Side-chain swaps in an antibody against an Immunity protein 35 domain

The target is an Immunity protein 35 domain-containing protein from Streptosporangiales.

Target sequence: MTATPREQSRTYLLGKLARELELRGINVELHINPTSLRVIVSGSAAETVECVDAADGWFYCWSWGDIVESADDPSAAADRILRSFGTPMPPPRPSLD

Starting antibody Fv, with heavy (HC) and light (LC) chains each numbered sequentially: VH: QVQLQESGPGLVKPSETLSLTCTVSGFSISDDYWHWVRQAPGKGLEWLGVINDDGRARYNTPFTSRLTISVDTSKNQFSLKLSSVTAADTAVYYCARVAHSQSPHWGQGTLVTVSS VL: EIVLTQSPDFQSVTPKEKVTITCRASQSIISFLHWYQQKPDQSPKLLIKHTTNLESGIPSRFSGSGSGTDFTLTINSLEAEDAATYYCQQFHGKQLTFGQGTKLEIK

Modelled complex:
């Protein structure tokens, strides 16, 4: 993996989002190659956030397509991610808590 | 180094189920999103759906009643089943790895003909 | 669903000319528009991602522009090898969609 300036920016911006999510009690894993952030939903379910350099600037996006928020505002991105946890999905395996 | 390869029968009878498998090599299927796309002869590209390694799938709206995508992480494969096929389902079927920040990888494509 | 409409459907072009292909989205996709090239009997090949970002190994004669709903692929000095079908593609909404394609042929 090369540490290009674009990849450095991607890692930095995803790191900022990770901190905002951790402050909200959400477990995350920062992965390299590909550089991405796994957001741990209840049980074993996870969703992946990427950070992309688009013509209008950097954005946090779900890997499956939807934009989360401009990377200029990691706090707003974290808030949007929290709200998306109410989206209907196939149920995960039951929690053992 | 990542390679995707489609496999399955090239001829399927009307009303039966079209079944294809994509074998991924040079990369683990875990932690990623895997797509099926098709192209009817002389026509454009049509996205069918996507699956992640957890087995959660999203389908293009016209296919939600007929299409199932599945994943087998132990074999590093994901698969497509399209039920109740007609001649309109004749196409080249591609498997693909598509992500926002990474270069995509496409299989070579496999032609499936629906004919009596 | 976000619909991508390309123009023209077909264009016969002379080498060395500047070629412009447009793609219009049915609702704003900000700058999350990508361009693919496909030659006969080949898999699609990504040229440009996120409106302007040229993929590694793609000749600099290819460029992209636009935002919101209106996007353009430009081939600044057409080469014979550029004869192909071109697709715009968006990966912004809940579904991945392609434009209907633009076929370029050499006169």
């Amino acid at each position: 993996m090369t540490a290009t300036p674009r990849e450095q920016s991607r890692t930095y911006l995803l790191g900022k989002l990770a901190r905002e999510l951790e402050l909200r009690g959400i477990n995350v894993e920062l992965h390299i190659n590909p550089t991405s952030l796994r957001v741990i939903v209840s049980g074993s379910a996870a969703e992946t956030v990427e950070c992309v350099d688009a013509a209008d600037g950097w954005f946090y996006c779900w890997s499956w397509g939807d934009i989360v928020e401009s990377a200029d505002d990691p706090s707003a991105a974290a808030d949007r991610i929290l709200r998306s946890f109410g989206t209907p999905m196939p149920p995960p395996r039951p929690s053992l808590d | 180094q990542v390679q995707l390869q489609e496999s399955g029968p090239g001829l399927v009878k009307p009303s039966e189920t079209l079944s294809l498998t994509c074998t991924v090599s040079g990369f683990s299927i875990s932690d990623d999103y895997w797509h099926w796309v098709r192209q009817a002869p002389g026509k454009g590209l049509e996205w069918l759906g996507v699956i992640n390694d957890d087995g959660r799938a999203r389908y293009n709206t016209p296919f939600t009643s007929r299409l199932t995508i599945s994943v087998d992480t132990s074999k590093n494969q994901f698969s497509l089943k399209l039920s109740s096929v007609t001649a309109a389902d004749t196409a080249v079927y591609y498997c693909a790895r598509v992500a926002h920040s990474q270069s995509p990888h496409w299989g070579q494509g496999t032609l499936v003909t629906v004919s009596s | 669903e976000i619909v991508l409409t390309q123009s023209p459907d077909f264009q016969s072009v002379t080498p060395k000319e500047k070629v412009t292909i447009t793609c219009r989205a049915s609702q704003s996709i900000i700058s999350f528009l990508h361009w693919y090239q496909q030659k006969p009997d080949q898999s699609p090949k990504l040229l440009i991602k996120h409106t302007t970002n040229l993929e590694s190994g793609i000749p600099s004669r290819f460029s992209g522009s636009g935002s919101g709903t209106d996007f353009t692929l430009t081939i600044n000095s057409l080469e014979a090898e550029d004869a192909a079908t071109y697709y715009c593609q968006q990966f912004h909404g809940k579904q991945l969609t392609f434009g209907q394609g633009t076929k370029l042929e050499i006169k």

All structures and binding outcomes here are computed, not measured.

Design 1 puts histidine in place of HC Tyr33, threonine in place of HC His100 and tyrosine in place of LC Asn53. On the target, whose residues carry no chain label, HC Tyr33 hydrogen-bonds to Glu47 and Thr48, HC His100 lies against Val52, Cys61, Ser63 and Gly65, and LC Asn53 bonds to the Asp53 backbone. Versus the start, our initial reference, it is predicted to bind worse. No reliable pose emerges to show why.

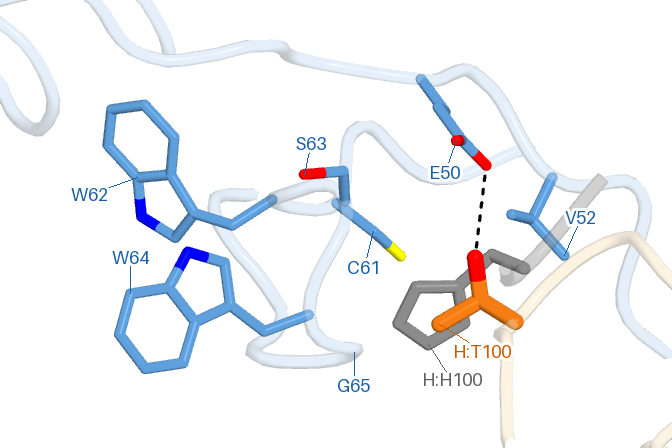
Threonine (orange) in place of HC His100 (gray), with target residues including Glu50, Val52 and Ser63 (blue). Each close-up shows one of several predicted models, with close polar atoms joined by dashes; some don't hold up in repeat predictions, and the text doesn't count them.

Design 2 puts methionine in place of HC Val98, arginine in place of HC Ala99 and serine in place of LC Phe91. The valine has no lasting contact, the alanine grazes Glu50, and the phenylalanine rests on Trp64 and Gly65. In the model, this variant looks like a better binder, and it becomes the reference. HC Arg99 forms a salt bridge with Glu50, HC Met98 stays off the target, and LC His92 gains a backbone bond to Ile67. The new polar contacts may outweigh the lost aromatic packing.

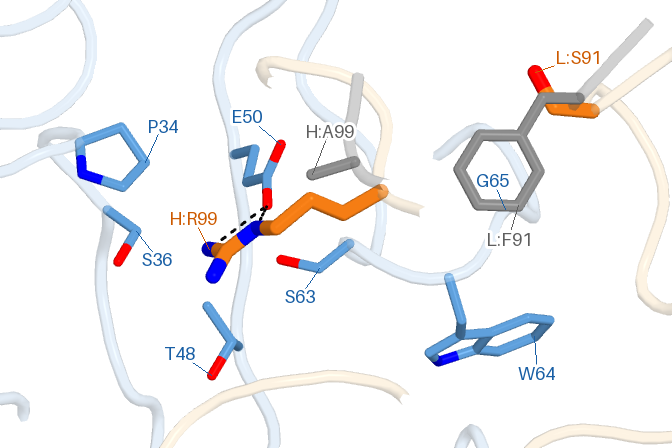
Arginine in place of HC Ala99 and serine in place of LC Phe91, with target Glu50, Trp64 and Gly65.

Design 3 has tryptophan in place of HC Tyr33, lysine in place of HC Arg56 and tyrosine in place of LC Ile30. The old residues meet, respectively, Glu47 and Thr48, Met89 through Pro91, and Asp56 and Phe59. With these swaps, predicted binding is far weaker than for the reference. HC Trp33 bonds to Ser63 but gives up Glu47 and Thr48, a loss that a salt bridge from HC Lys56 to Glu47 may not repay. LC Tyr30 lies on Phe59 and Ile67.

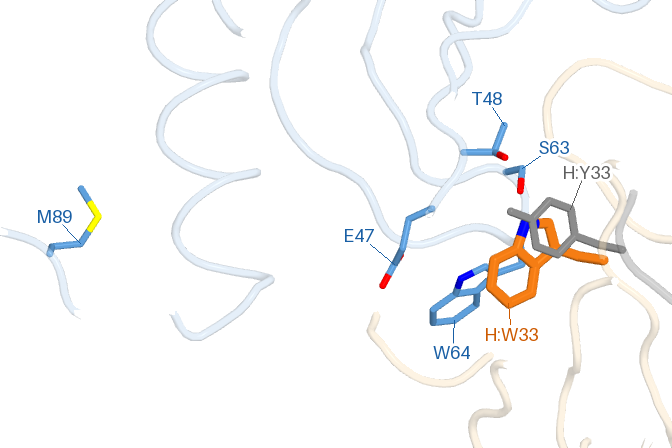
Tryptophan in place of HC Tyr33, with target Glu47, Thr48 and Trp64.

Design 4 tries tyrosine in place of both HC Arg99 and LC Ser31, and alanine in place of LC His50. The arginine pairs with Glu50, the serine touches Ala55 and Asp56, and the histidine covers Val52. Predicted affinity falls far below the reference. The pose is uncertain, so lost charge pairing and packing are only possible causes.

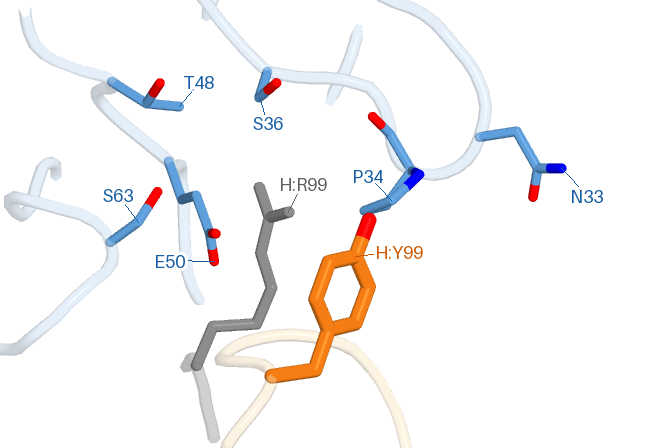
Tyrosine in place of HC Arg99, overlaid on the reference pose, with target Thr48, Glu50 and Ser63.

Design 5 puts glycine in place of HC Asp53, tryptophan in place of HC Tyr59 and serine in place of LC Phe32. The aspartate has no stable partner, the tyrosine touches Arg93, and the phenylalanine covers Val52, Ala54, Phe59 and Ile67. Versus the reference, it is expected to bind far worse. No dependable structure results, but a small polar serine probably covers that hydrophobic patch poorly.

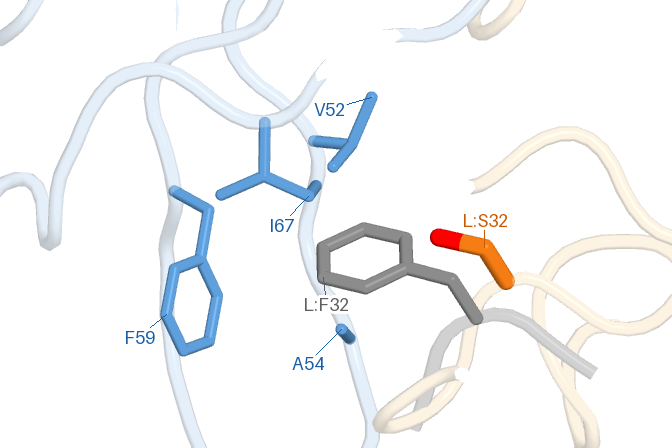
Serine in place of LC Phe32, with target Val52, Ala54, Phe59 and Ile67.

Design 6 has histidine in place of HC Tyr33, leucine in place of HC Val50 and arginine in place of LC Gly93. The tyrosine bonds to Glu47 and Thr48, the valine brushes Trp64 and Met89, and the glycine shares a backbone hydrogen bond with Asp66. The modelled variant looks like a worse binder than the reference. HC His33 keeps only Trp64, HC Leu50 and LC Arg93 merely graze the target, and LC Lys94 loses its salt bridge to Asp66. Losses on either chain could be responsible.

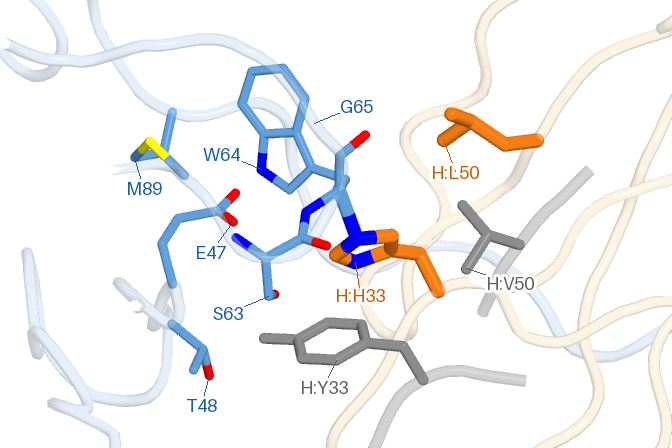
Histidine in place of HC Tyr33 and leucine in place of HC Val50, with target Glu47, Thr48 and Trp64.

Design 7 makes one swap, glutamine in place of LC Gly93, the backbone partner of Asp66. With glutamine there, computed binding is weaker than for the reference. That backbone bond goes, along with the one from LC His92 to Ile67, and LC Lys94 trades its Asp66 salt bridge for a backbone bond. Arginine disturbs this loop similarly, suggesting that it depends on glycine's small size or flexibility.

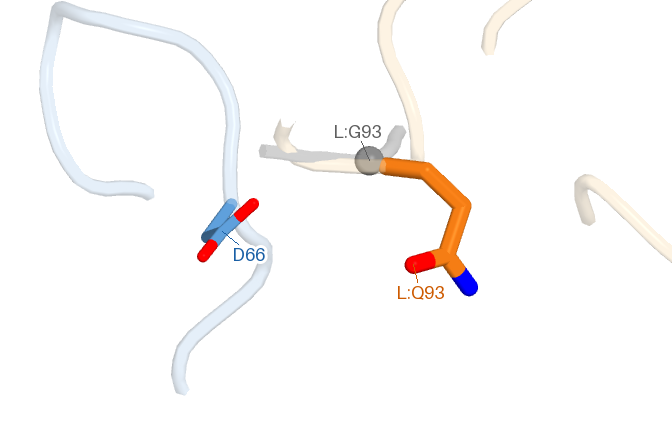
Glutamine in place of LC Gly93, with target Asp66.

Design 8 puts serine in place of HC Asp31, tryptophan in place of HC Tyr33 and lysine in place of HC Ala57. The aspartate pairs with Arg38, the tyrosine bonds to Glu47 and Thr48, and the alanine skims Met89 and Pro90. Predicted affinity is diminished versus the reference. HC Ser31 loses the salt bridge, HC Trp33 touches only Trp64, and HC Lys57 finds no partner. Neither tryptophan nor histidine seems able to stand in for tyrosine and its hydroxyl.

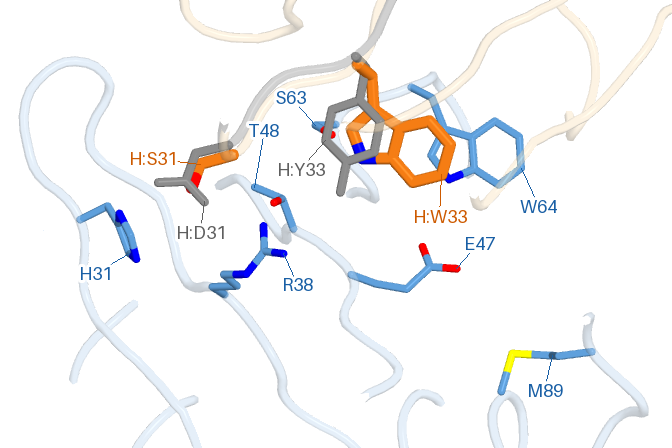
Tryptophan in place of HC Tyr33 and serine in place of HC Asp31, with target Arg38, Glu47 and Trp64.

Design 9 tries leucine in place of HC Asp54, serine in place of HC Arg58 and asparagine in place of HC Arg99. In that order, the old residues graze Arg38 and Ala46, lean on Trp64, and pair with Glu50. Versus the reference, it is predicted to bind better, and all three swaps carry forward. The pose shifts: HC Leu54 settles on Ser44 and Ala46, HC Asn99 meets Ser63, and HC Asn52 bonds to the Ala46 backbone, while HC Ser58 loses contact. Leucine may suit these small residues better than a charged group does, though its effect is not isolated.

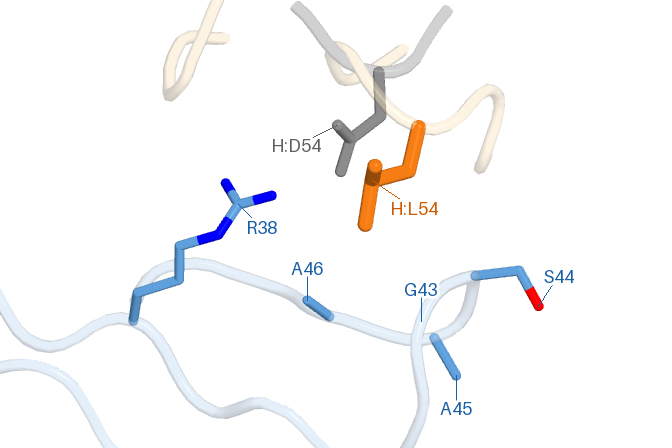
Leucine in place of HC Asp54, with target Arg38, Ser44 and Ala46.

Design 10 has isoleucine in place of HC His35, lysine in place of HC Arg56 and glycine in place of LC Phe32. The histidine brushes Trp64, the arginine now pairs with Glu47, and the phenylalanine covers the patch around Phe59. By prediction, this looks like a far worse binder than the reference. Its pose is unresolved, but as in design 5, removing the phenylalanine ring is a plausible cause.

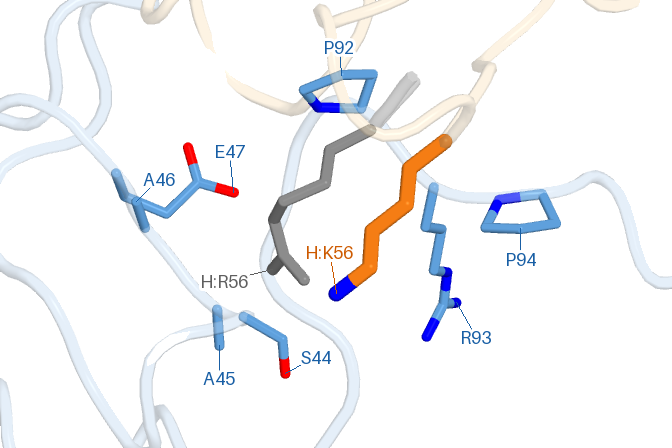
Lysine in place of HC Arg56, with target Ala45, Ala46 and Glu47.

Design 11 puts lysine in place of LC His92, which lies against Ile67 and bonds to it backbone to backbone. With lysine there, predicted binding is about the same as for the reference, and the swap is not kept. Both contacts survive, probably because the bond needs no particular side chain and lysine's carbon stem can supply the packing.

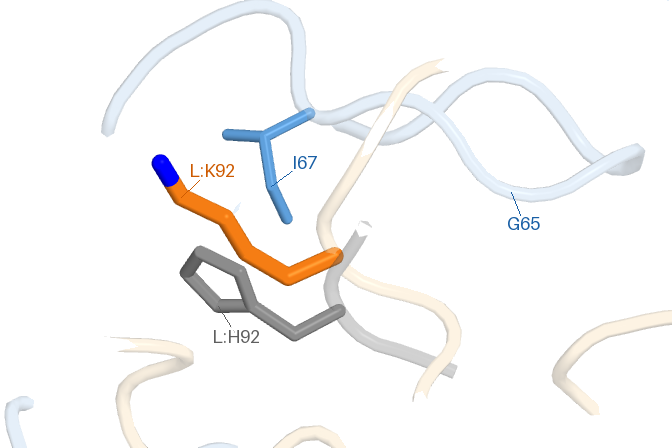
Lysine in place of LC His92, with target Gly65 and Ile67.

Design 12 tries glutamate in place of HC Asp31, asparagine in place of HC Asp53 and tyrosine in place of HC Ser101. Both aspartates now pair with Arg38, and the serine hydrogen-bonds to Glu50. Computed affinity drops below the reference. In a shifted pose, both salt bridges vanish, and HC Tyr101 exchanges the Glu50 bonds for packing against Pro34 and Glu50 and a bond to the Thr35 backbone. Keeping the charge, as glutamate does, appears insufficient when the geometry changes.

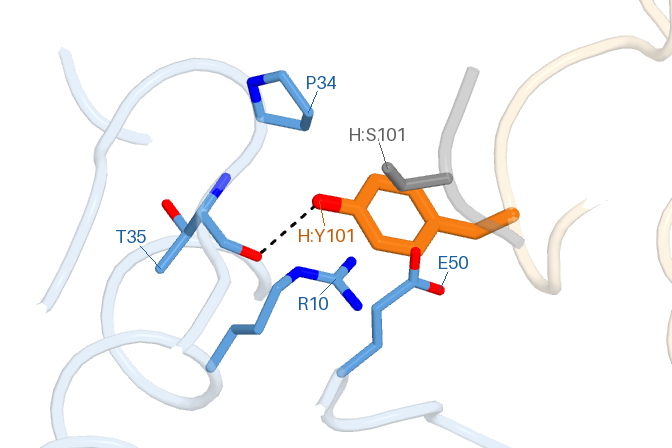
Tyrosine in place of HC Ser101, with target Pro34, Thr35 and Glu50.

Design 13 puts serine in place of HC Leu54, arginine in place of HC Asn99 and alanine in place of HC His100. The leucine touches Ser44 and Ala46, the asparagine meets Ser63, and the histidine lies on Val52 while bonding to the Trp62 and Gly65 backbones. Versus the reference, it is expected to bind far worse. The pose moves, HC Ser54 disengages, and HC Ala100 touches only Glu50 and Ser63. HC Arg99 regains its Glu50 salt bridge, apparently too little to compensate.

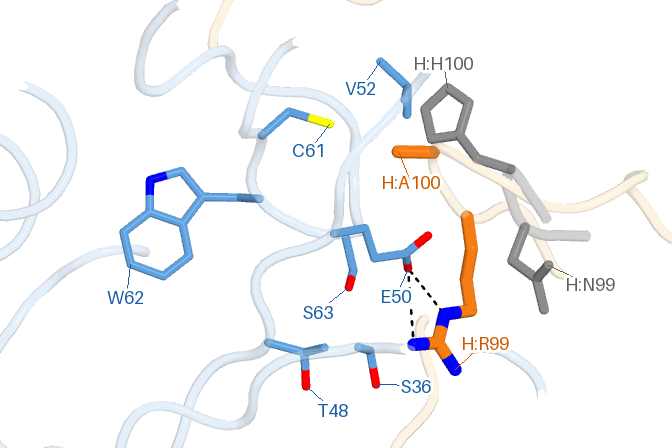
Alanine in place of HC His100 and arginine in place of HC Asn99, with target Glu50, Val52 and Ser63.

Design 14 has arginine in place of HC Ser58, which makes no lasting contact. The modelled variant looks like a better binder than the reference and replaces it. HC Arg58 forms a salt bridge with Glu47 and lies against Trp64, while HC Asp31 gains a bond to Thr48. A long cationic side chain likely suits an acid beside an aromatic ring. This reverses one swap from design 9, so a favorable group of swaps can apparently hide a costly member.

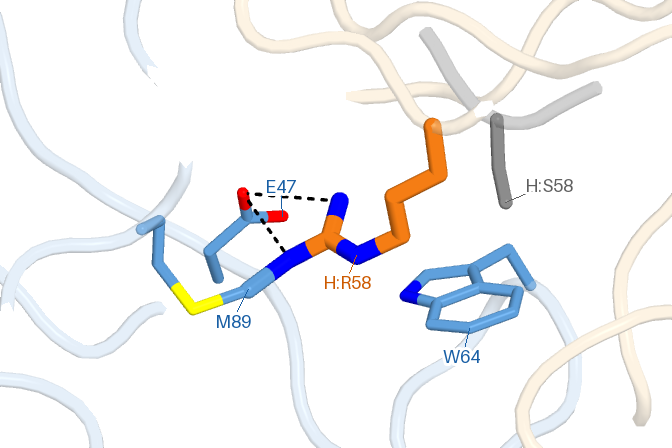
Arginine in place of HC Ser58, with target Glu47, Trp64 and Met89.

Design 15 puts tryptophan in place of LC Ile30, which rests on Phe59. With tryptophan there, predicted binding is weaker than for the reference. The larger ring keeps Phe59 and also reaches Asp56 and Ile67, so the contacts do not explain the decline.

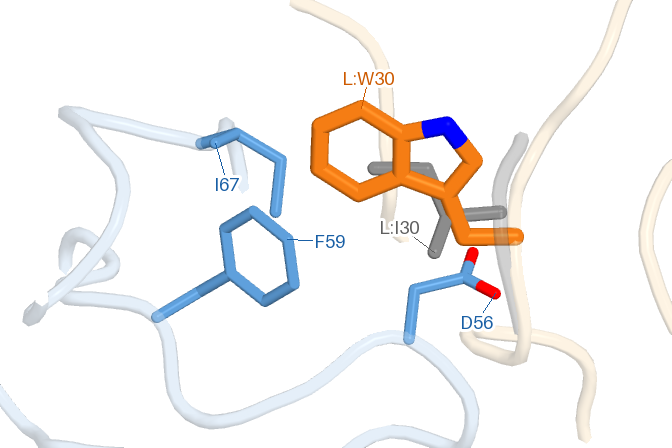
Tryptophan in place of LC Ile30, with target Asp56, Phe59 and Ile67.

Design 16 tries proline in place of HC Asp31, tryptophan in place of HC His35 and leucine in place of HC His100. In order, the old residues engage Arg38 and Thr48, brush Trp64, and nestle among Val52, Cys61, Ser63 and Gly65. Expected affinity is diminished versus the reference. HC Pro31 touches Arg38 without a salt bridge, HC Trp35 still only brushes Trp64, and HC Leu100 loses Val52 and the bond to the Trp62 backbone. Packing alone probably cannot replace the polar contacts.

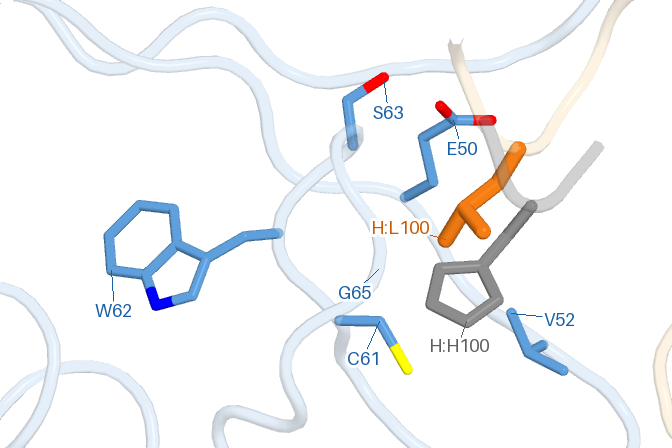
Leucine in place of HC His100, with target Val52, Trp62 and Ser63.

Design 17 has glycine in place of HC Asn99, alanine in place of LC Ser91 and aspartate in place of LC Leu96. The asparagine meets Ser63, the serine skims Gly65 and Asp66, and the leucine grazes Trp64 and Gly65. Versus the reference, it is predicted to bind far worse. The new residues hardly reach the target, and HC His100 loses its backbone bond to Ser63. Glycine may loosen that loop, and a charge beside Trp64 may be costly to bury.

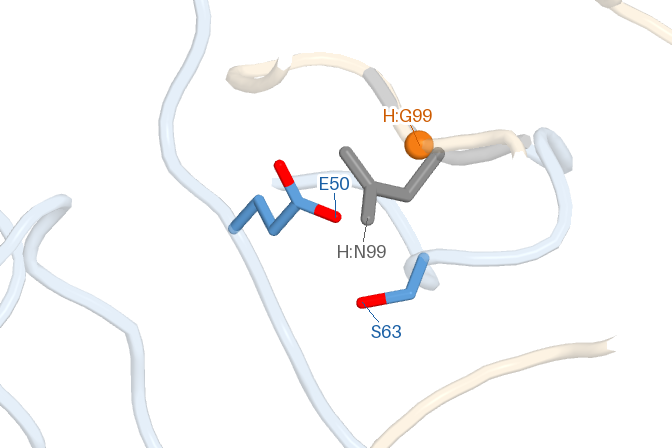
Glycine in place of HC Asn99, with target Glu50 and Ser63.

The best overall is design 14, predicted to bind far better than the start. It differs from the start by HC Leu54, HC Met98, HC Asn99 and LC Ser91.

Final sequence: VH: QVQLQESGPGLVKPSETLSLTCTVSGFSISDDYWHWVRQAPGKGLEWLGVINDLGRARYNTPFTSRLTISVDTSKNQFSLKLSSVTAADTAVYYCARMNHSQSPHWGQGTLVTVSS VL: EIVLTQSPDFQSVTPKEKVTITCRASQSIISFLHWYQQKPDQSPKLLIKHTTNLESGIPSRFSGSGSGTDFTLTINSLEAEDAATYYCQQSHGKQLTFGQGTKLEIK

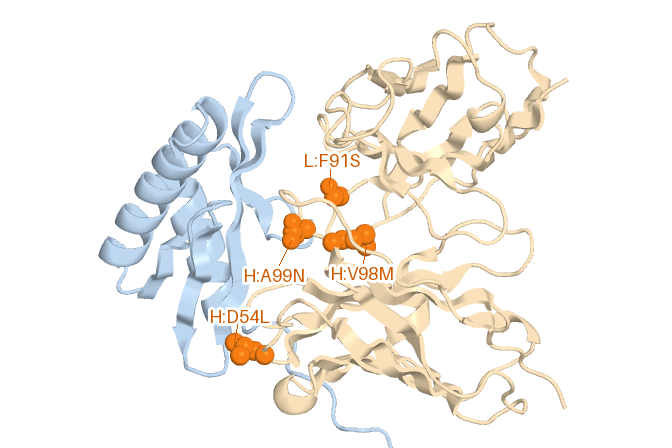
The whole final complex, with the target pale blue, the binder pale orange and side chains that differ from the start as orange spheres.

The predictions favor a heavy chain that matches the target's polar groups: HC Asp31 and HC Asp53 facing Arg38, and HC Tyr33, HC Arg56 and HC Arg58 around Glu47, with HC Tyr33 and HC Arg58 also covering Trp64. They favor HC His100 for combined packing and hydrogen bonding near Ser63, a small hydroxyl at HC Ser101 for Glu50, and nonpolar HC Leu54 over Ser44 and Ala46. On the light chain, they favor aromatic LC Phe32 on the hydrophobic patch around Phe59, moderately sized LC Ile30 beside it, and LC Gly93 near Asp66, while LC position 92 accepts histidine or lysine.

Single swaps support only the preferences at HC position 58 and LC positions 30, 92 and 93; the rest are inferred from grouped swaps and contacts. Within that limit, the predictions argue against other rings at HC Tyr33, shrinking HC His100 or LC Phe32, enlarging LC Ile30 or LC Gly93, and combining glycine at HC position 99 with an acid at LC position 96.